Client: A proline on one strand of my target meets several side chains of my nanobody at once. The target is a putative Se/S carrier protein-like domain-containing protein from Caloramator, possibly just one domain of it.

The target sequence is: MEYIIVTFESTNFAIQAESVLKSRNLNIQIIPTPREITLSCGISILTQIENLNEIDELVKLGKIRIKEVYKYVKDEVKTLERLRP

The starting nanobody is: QVQLQESGGGLVQAGGSLRLSCAASERIDSFLAMGWFRQGPGKEREFAAAIIIPIDITYYADSVKGRFTISRDNDKNTVYLQMNSLKPDDTAVYYCAAQRKSSYGGIYSESLYDYWGQGTQVTVSS

A model of the two together, with the target as the first chain:
Amino acid sequence: MEYIIVTFESTNFAIQAESVLKSRNLNIQIIPTPREITLSCGISILTQIENLNEIDELVKLGKIRIKEVYKYVKDEVKTLERLRP
Amino acid sequence: QVQLQESGGGLVQAGGSLRLSCAASERIDSFLAMGWFRQGPGKEREFAAAIIIPIDITYYADSVKGRFTISRDNDKNTVYLQMNSLKPDDTAVYYCAAQRKSSYGGIYSESLYDYWGQGTQVTVSS
Repeated sequence: MEYIIVTFESTNFAIQAESVLKSRNLNIQIIPTPREITLSCGISILTQIENLNEIDELVKLGKIRIKEVYKYVKDEVKTLERLRP
Repeated sequence: QVQLQESGGGLVQAGGSLRLSCAASERIDSFLAMGWFRQGPGKEREFAAAIIIPIDITYYADSVKGRFTISRDNDKNTVYLQMNSLKPDDTAVYYCAAQRKSSYGGIYSESLYDYWGQGTQVTVSS
């Protein structure tokens, strides 16, 4: 099972995203932003990569605002920079 | 009911090392996070380290960063705390804890952990 980490510009954006994603019954967890990821607020969303398309749709619809999406490889965190609002 | 059992505590001289183990009664991949808290003499229980089980991301209190390493072995349903360069101030009862879900950056607050072990004493002599 592959996971993604979604980062935010602010805590308010993260809280809004949590609310919207939970209302759509997506399995998400709140985690502290990993230390390898800089220039983001201190909380992030952990979820399964299968949710990425719906997250991207919500960003395009203006329902949530995210900063970056990262895919985790077991021995390091890698960047998936192709997701933009 | 989930049971967590700590082991590996004991008496060690300053500068020494210990490895704590925490065995869970069910598969640890059912948890979001597992971690270690500690309570020194006359002090409140405080966060020491945690690991996000699905993705192996680790977090440490500033007081132990660089000296302690948290890790896990899913096959043994066990989380470890490797403690190096031990100081007398590390003397405490160390508790293993686990949570299935967190809210709002919740790996640091003990109130967010649902399952707790009984604790294992670590004593660091000078």

Consultant: That is target Pro32, which touches binder Tyr59 in CDR2 and Ile107 and Tyr108 in CDR3. Numbering is sequential along each chain, with no antibody scheme. All structures and binding effects here are computed, and would take experiments to confirm. Each mutant is built on and compared with the incumbent, the best design so far, and only an improvement is carried forward.

Client: If we make L32I/D56L, do we lose affinity?

Consultant: No, predicted affinity is about the same, so the starting design stays. Binder residue 32, in CDR1, moves from target Gln29 to Tyr3 and Leu46, while Leu56 in CDR2 rests against target Tyr72, which the aspartate only grazes. The pose shifts, costing binder Ile55 and Ser102 a hydrogen bond each, so gains and losses may cancel.

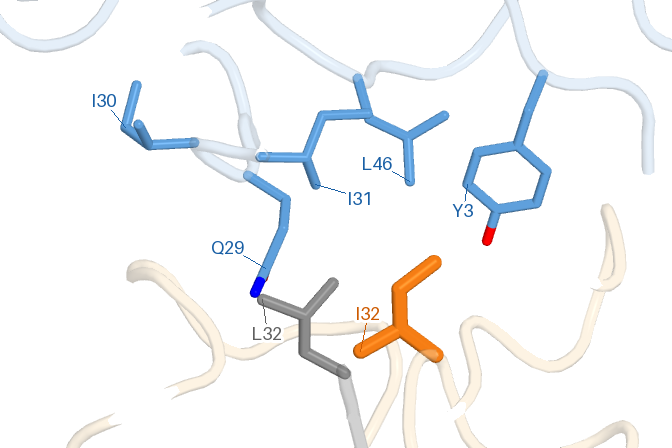
L32I is shown with the old side chain gray, the new one orange, and target residues including Tyr3, Gln29 and Leu46 blue. In every panel, a dashed line is a polar contact in that particular model; some don't hold up in repeat predictions, and the text doesn't count them.

Client: Does Q99L/I107V give better affinity than the incumbent has?

Consultant: Yes, better predicted affinity, making this the new incumbent. Both substitutions lie in CDR3. Residue 99 has no stable target contact before or after, and the smaller Val107 meets target Pro32 as isoleucine does. The contacts don't explain the gain.

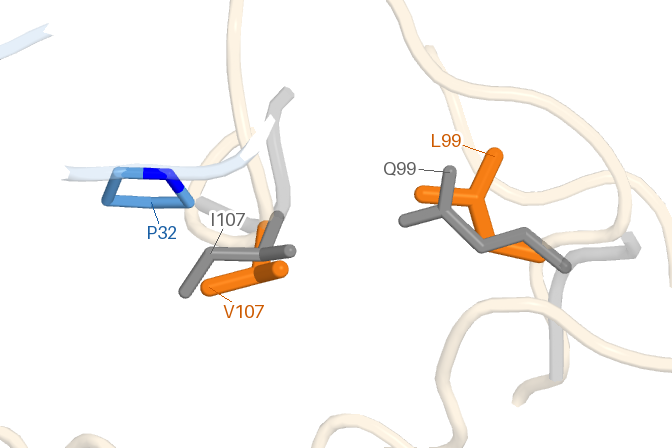
Q99L/I107V is shown with target Pro32.

Client: Does L32F/G106T leave binding unchanged?

Consultant: No, modelled binding goes down. Binder Phe32 keeps leucine's contacts with target Gln29 and Ile31, and CDR3 residue 106 still only brushes target Pro32. However, binder Ile52, Pro54 and Ile55 lose their respective contacts with target Ile31, Tyr3 and Ile5. This mutant alone can't tell us which substitution hurts.

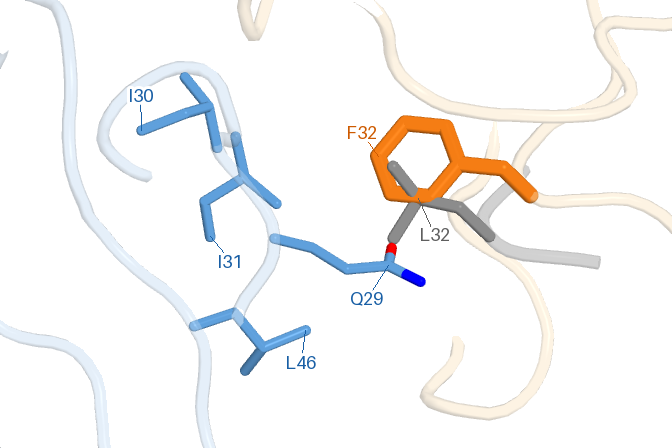
L32F is shown beside target Gln29 and Ile31.

Client: Does L32A/I52T/Y104R retain, exceed or fall short of the incumbent's binding?

Consultant: It falls far short in the prediction, with no reliable pose. In the incumbent, binder Tyr104 in CDR3 lies against target Ile15, Ile30 and Ile43 and hydrogen-bonds to Glu18. Arginine could pair with that acid but probably suits the isoleucines poorly. The other substitutions shrink two hydrophobic side chains touching target Ile31, so the blame may be shared.

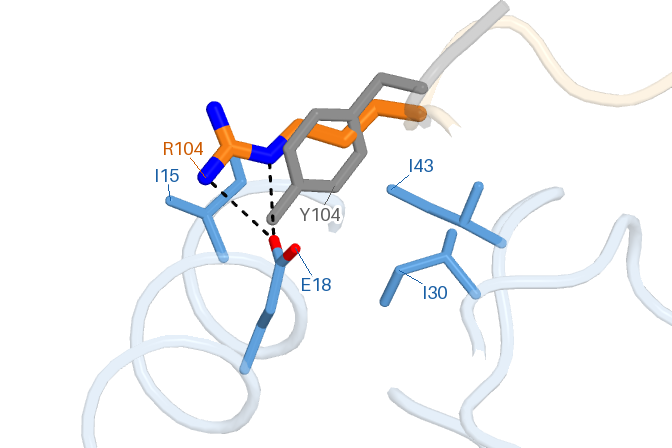
Y104R is shown among target Ile15, Glu18, Ile30 and Ile43.

Client: I would like to know how Y104I/V107D compares with the incumbent in affinity.

Consultant: Its expected affinity is far lower, and its placement is uncertain. Isoleucine lacks the ring and the hydroxyl that reaches target Glu18, while aspartate brings a charge to where valine covers target Pro32. Either could be costly.

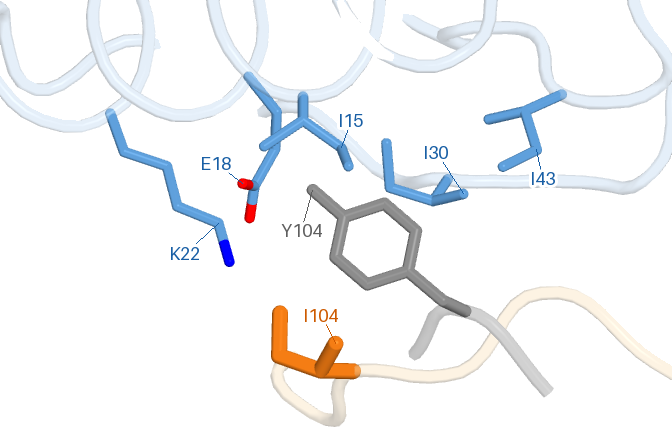
Y104I is overlaid on the incumbent's pose near target Ile15, Glu18 and Ile30.

Client: If we make Y108S, do we lose affinity?

Consultant: Yes, predicted affinity falls. Binder Tyr108 leans on target Pro32, whereas serine makes no lasting contact. Aromatic rings pack well against proline, and losing that surface is the likely cost.

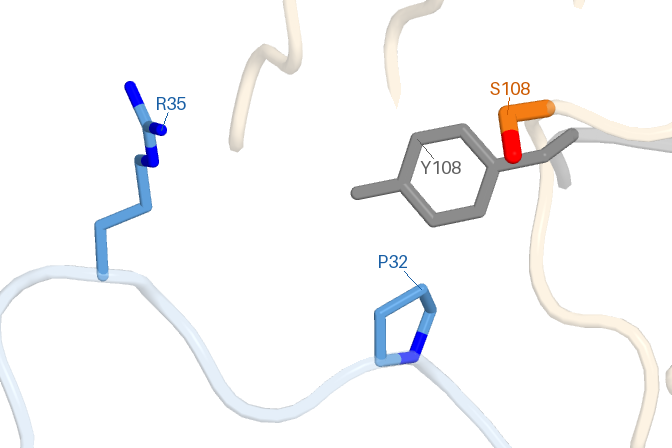
Y108S is shown with target Pro32 and Arg35.

Client: Does L32F alone give better affinity than the incumbent has?

Consultant: Yes, computed affinity improves, and Phe32 joins the incumbent. It touches target Gln29 and Ile31 as leucine does, perhaps covering them more fully. Binder Asp56 gains a backbone hydrogen bond to target Tyr72. The same CDR2 contacts disappear as in L32F/G106T, so that mutant's decline points to Thr106, possibly because the loop needs glycine's flexibility.

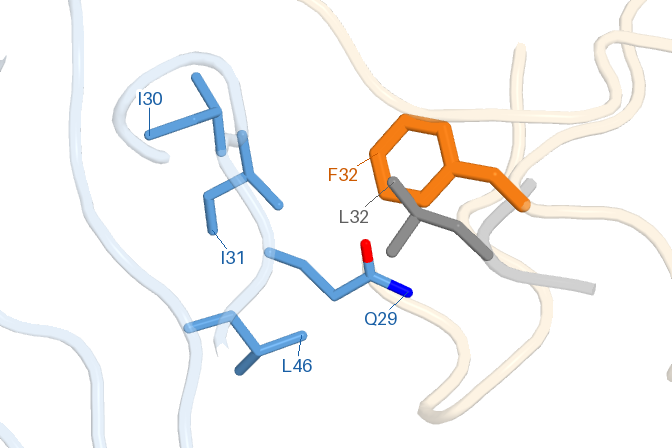
L32F is shown with target Gln29, Ile30, Ile31 and Leu46.

Client: Does F32L/T58E/G106T leave binding unchanged?

Consultant: No, predicted binding goes down. In CDR2, Glu58 forms a salt bridge with target Lys78 where threonine has no steady partner, and some packing returns. But binder Tyr104 loses its hold on target Ile15 and Glu18. The new bridge apparently can't make up for removing the binder's Phe32 and Gly106.

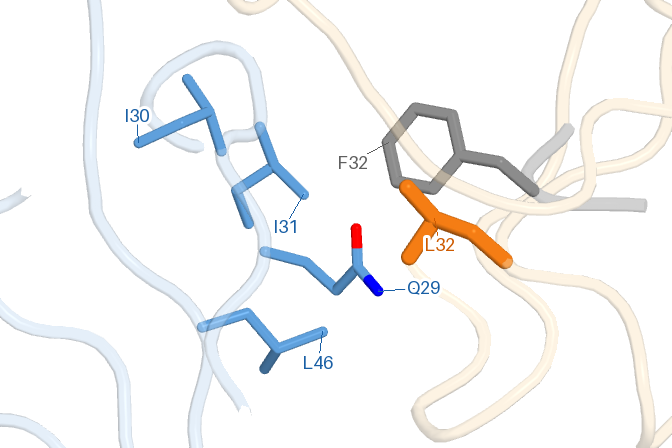
F32L is shown beside target Gln29 and Ile31.

Client: Determine whether Y108H retains, exceeds or falls short of the incumbent's binding.

Consultant: It is predicted to fall short. Histidine still meets target Pro32, and binder Ser102 even gains packing against target Ile30, so the contacts offer no clear reason. A smaller, more polar ring may simply cover proline less well.

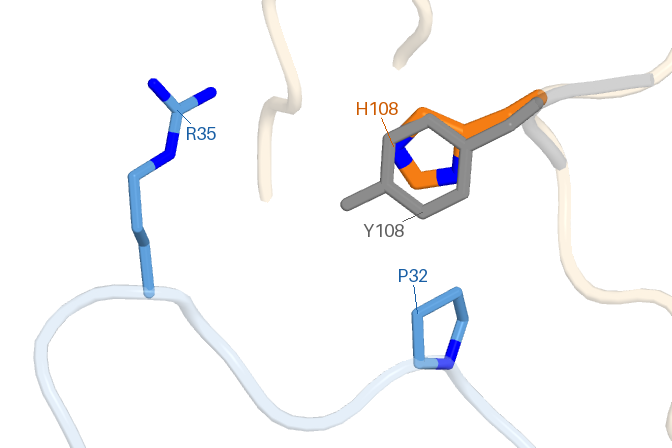
Y108H is shown with target Pro32 and Arg35.

Client: How does S102K/Y104F/G106Q compare with the incumbent in affinity?

Consultant: It is computed to be far weaker, with no dependable pose. Binder Ser102 hydrogen-bonds to target Gln29 and the backbone of Ile30, a close fit that lysine is unlikely to copy. Phenylalanine drops the hydroxyl that bonds to target Glu18, and the loop loses its glycine too. These effects can't be separated.

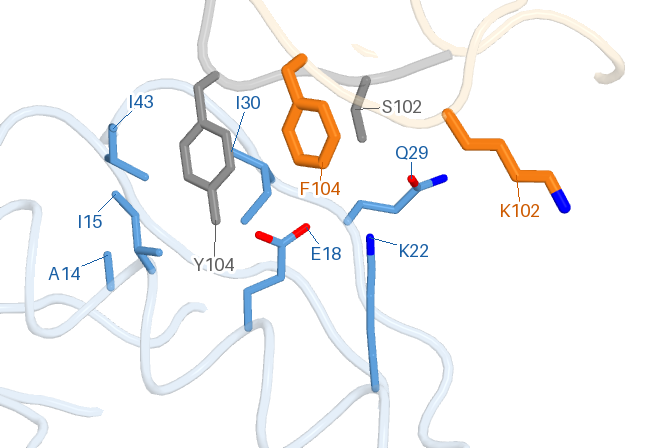
S102K/Y104F is overlaid on the incumbent's pose near target Glu18, Gln29 and Ile30.

Client: If we make I55K/I57R/S103K, do we lose affinity?

Consultant: Yes, predicted affinity falls sharply, and no convincing complex emerges. Binder Ile55 sits against target Tyr3, Leu46 and Tyr72, and Ile57 also meets that last tyrosine. Charged side chains probably fit this hydrophobic patch badly. Binder Ser103 only skims target Ile30, though a lysine there could contribute.

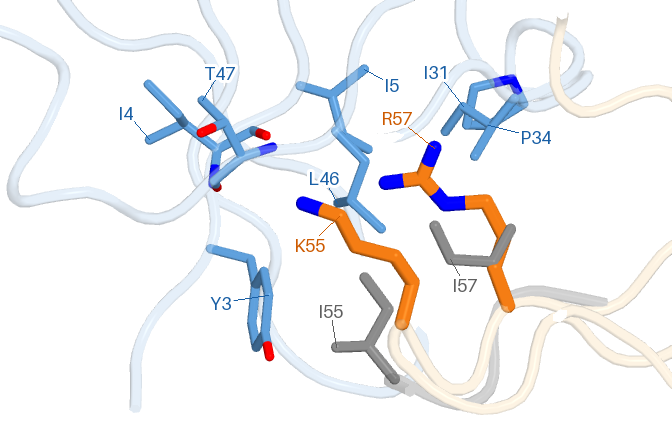
I55K/I57R is overlaid on the incumbent's pose near target Tyr3, Ile5, Pro34 and Leu46.

Client: Does I55F/Y108M give better affinity than the incumbent has?

Consultant: No, much poorer modelled affinity. Binder Phe55 keeps target Tyr3 and Leu46 and adds Gln29, but trades packing against Tyr72 for a backbone hydrogen bond. Residue 108 leaves target Pro32 for Arg35, whose charge methionine can't complement. Binder Pro54 gains a backbone bond to target Lys74, yet the lost packing may matter more.

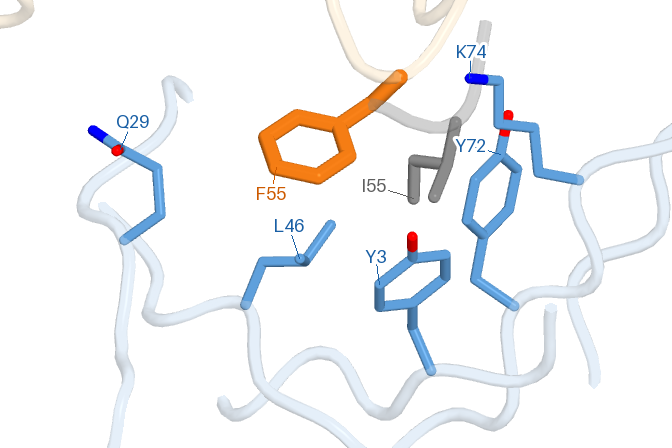
I55F is shown among target Tyr3, Gln29, Leu46 and Tyr72.

Client: Does Y104D leave binding unchanged?

Consultant: No, expected binding drops steeply, and the pose becomes unreliable. This substitution isolates binder Tyr104. Aspartate removes the ring from the target's isoleucines and would put a negative charge near Glu18, probably replacing a hydrogen bond with repulsion.

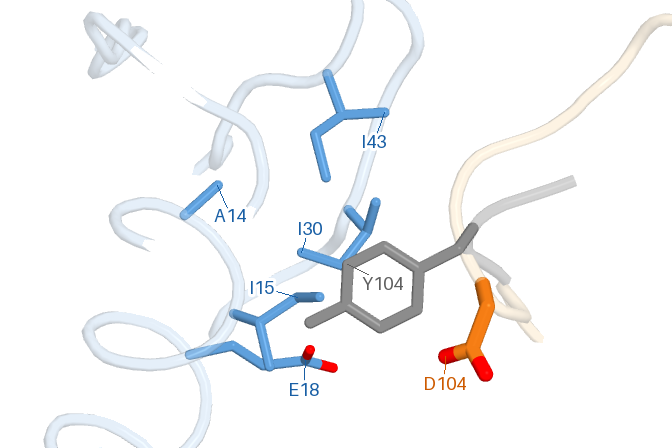
Y104D is shown among target Ile15, Glu18, Ile30 and Ile43.

Client: Does I57N/S103M/Y104W retain, exceed or fall short of the incumbent's binding?

Consultant: Its predicted binding falls far short, without a trustworthy pose. Tryptophan is aromatic, but may be too bulky for tyrosine's place or unable to bond to target Glu18 in the same way. Asparagine also puts a polar group where isoleucine meets target Tyr72, and Met103 adds bulk, so tryptophan can't be blamed alone.

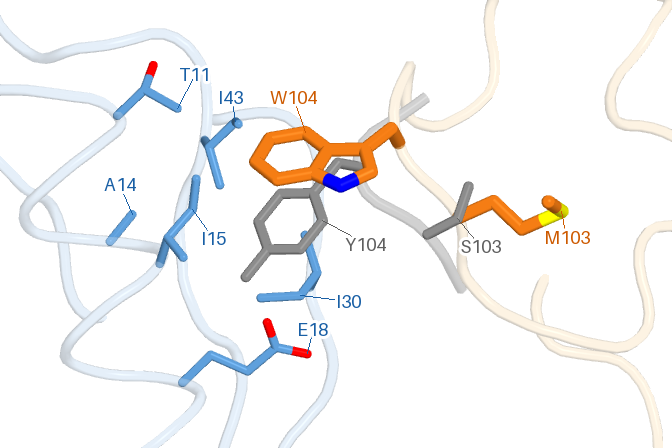
S103M/Y104W is overlaid on the incumbent's pose near target Ile15, Glu18 and Ile30.

Client: I would like to know how D56E/Y59I compares with the incumbent.

Consultant: It is expected to bind far more weakly, and can't be placed with confidence. Binder Tyr59 both covers target Pro32 and hydrogen-bonds to its backbone, which isoleucine's side chain cannot do. Binder Asp56's bond to target Tyr72 involves backbone and might survive with glutamate, so I suspect Y59I, though nothing isolates it.

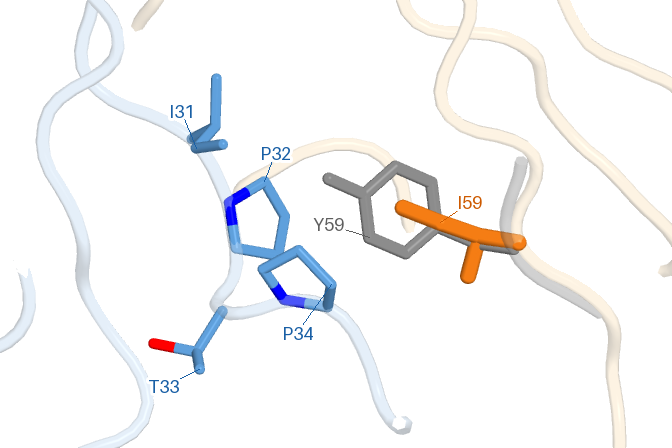
Y59I is overlaid on the incumbent's pose beside target Ile31, Pro32, Thr33 and Pro34.

Client: If we make I57Y/S102M, do we lose affinity?

Consultant: Yes, computed affinity falls a long way. Binder Met102 lies along target Ile30, Ile31 and Pro32 but gives up serine's hydrogen bonds. Residue 57 moves from target Tyr72 to Pro34, the pose shifts, and binder Asp56 loses its bond to Tyr72. Added hydrophobic contact seems a poor exchange for those polar links.

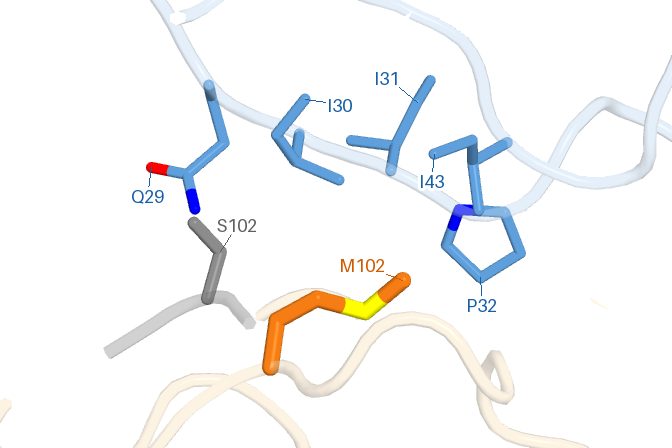
S102M is shown with target Gln29, Ile30, Ile31 and Pro32.

Client: Does P54L/S103T/Y108E give better affinity than the incumbent has?

Consultant: Yes, better predicted affinity, and all three substitutions enter the incumbent. Binder Leu54 reaches target Tyr3 and Leu46, where proline no longer makes stable contact. Glu108 exchanges tyrosine's packing against target Pro32 for a salt bridge with Arg35, a compensation that serine and methionine cannot offer. Thr103, like serine, hardly meets target Ile30. The new packing and the charge pair are both plausible contributors, but neither is tested alone.

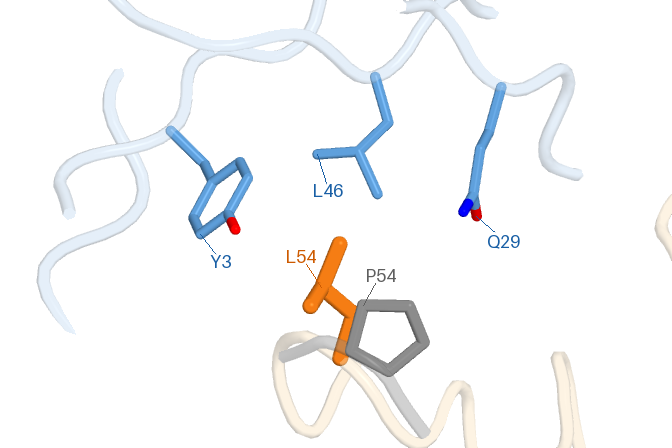
P54L is shown with target Tyr3, Gln29 and Leu46.

Client: Does L54Y leave binding unchanged?

Consultant: No, modelled binding goes down. Tyrosine keeps target Leu46 and adds a backbone bond to Lys74, but swaps Tyr3 for Gln29. Although binder Ile52 regains target Ile31, binder Tyr104 loses target Ile43, and binder Arg72 approaches the like-charged target Lys74. The larger ring may unsettle the wider fit.

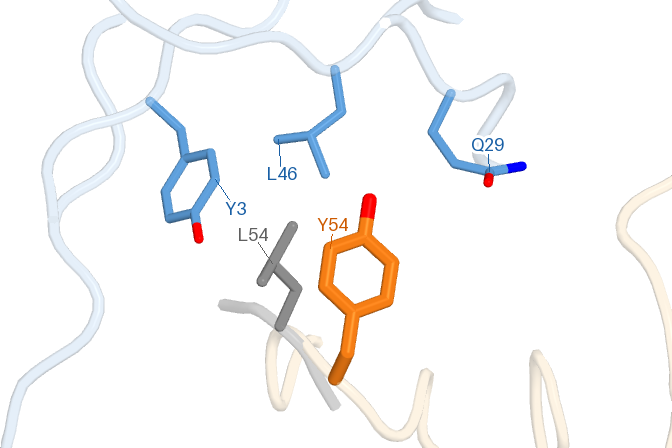
L54Y is shown with target Tyr3, Gln29 and Leu46.

Client: Determine whether S102G retains, exceeds or falls short of the incumbent's binding.

Consultant: It is predicted to fall far short. Binder Ser102 hydrogen-bonds to the backbone of target Ile30, while glycine scarcely reaches that residue. The missing hydroxyl is the likely cause, perhaps along with a looser loop.

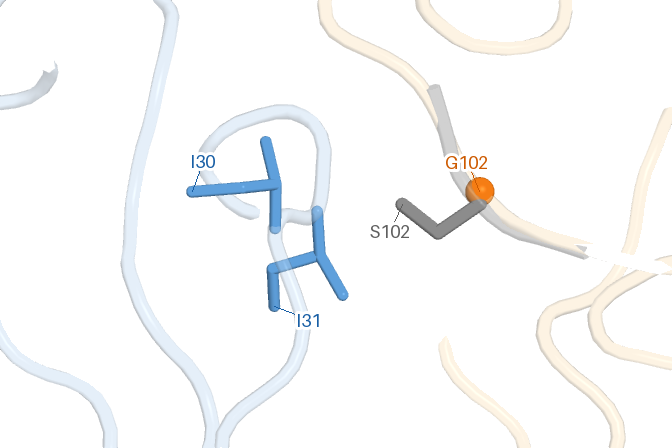
S102G is shown beside target Ile30 and Ile31.

Client: Which design comes out best overall?

Consultant: The incumbent carrying L32F/P54L/Q99L/S103T/I107V/Y108E. It is predicted to bind far better than the starting design, with a confidently modelled interface.

Its sequence is: QVQLQESGGGLVQAGGSLRLSCAASERIDSFFAMGWFRQGPGKEREFAAAIIILIDITYYADSVKGRFTISRDNDKNTVYLQMNSLKPDDTAVYYCAALRKSTYGGVESESLYDYWGQGTQVTVSS

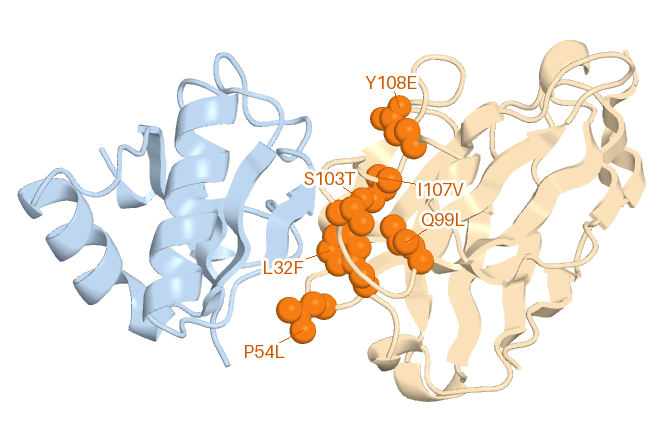
The whole final complex is shown with the target pale blue, the binder pale orange, and side chains that differ from the start as orange spheres.

Client: What does this target want from a binder?

Consultant: The predictions favor hydrophobic packing held in place by a few hydrogen bonds. Single substitutions make the clearest case for binder Tyr104, lying among the target's isoleucines and bonding to Glu18, and for Ser102, a small hydroxyl at the target's Ile30 backbone. They also favor binder Phe32 over leucine against target Gln29 and Ile31.

In CDR2, the preference is for aliphatic Leu54, Ile55 and Ile57 across the target patch around Tyr3, Ile5, Leu46 and Tyr72. Binder Tyr59 and Val107 cover target Pro32. Position 108 does well with tyrosine on that proline or, in the best design, glutamate paired with target Arg35. Much of this evidence comes from combined substitutions, so it is less certain.

The predictions argue against charges or larger rings in place of those CDR2 aliphatic residues, against threonine in place of binder Gly106, and against giving up the hydroxyl-bearing side chains at binder positions 59, 102 and 104.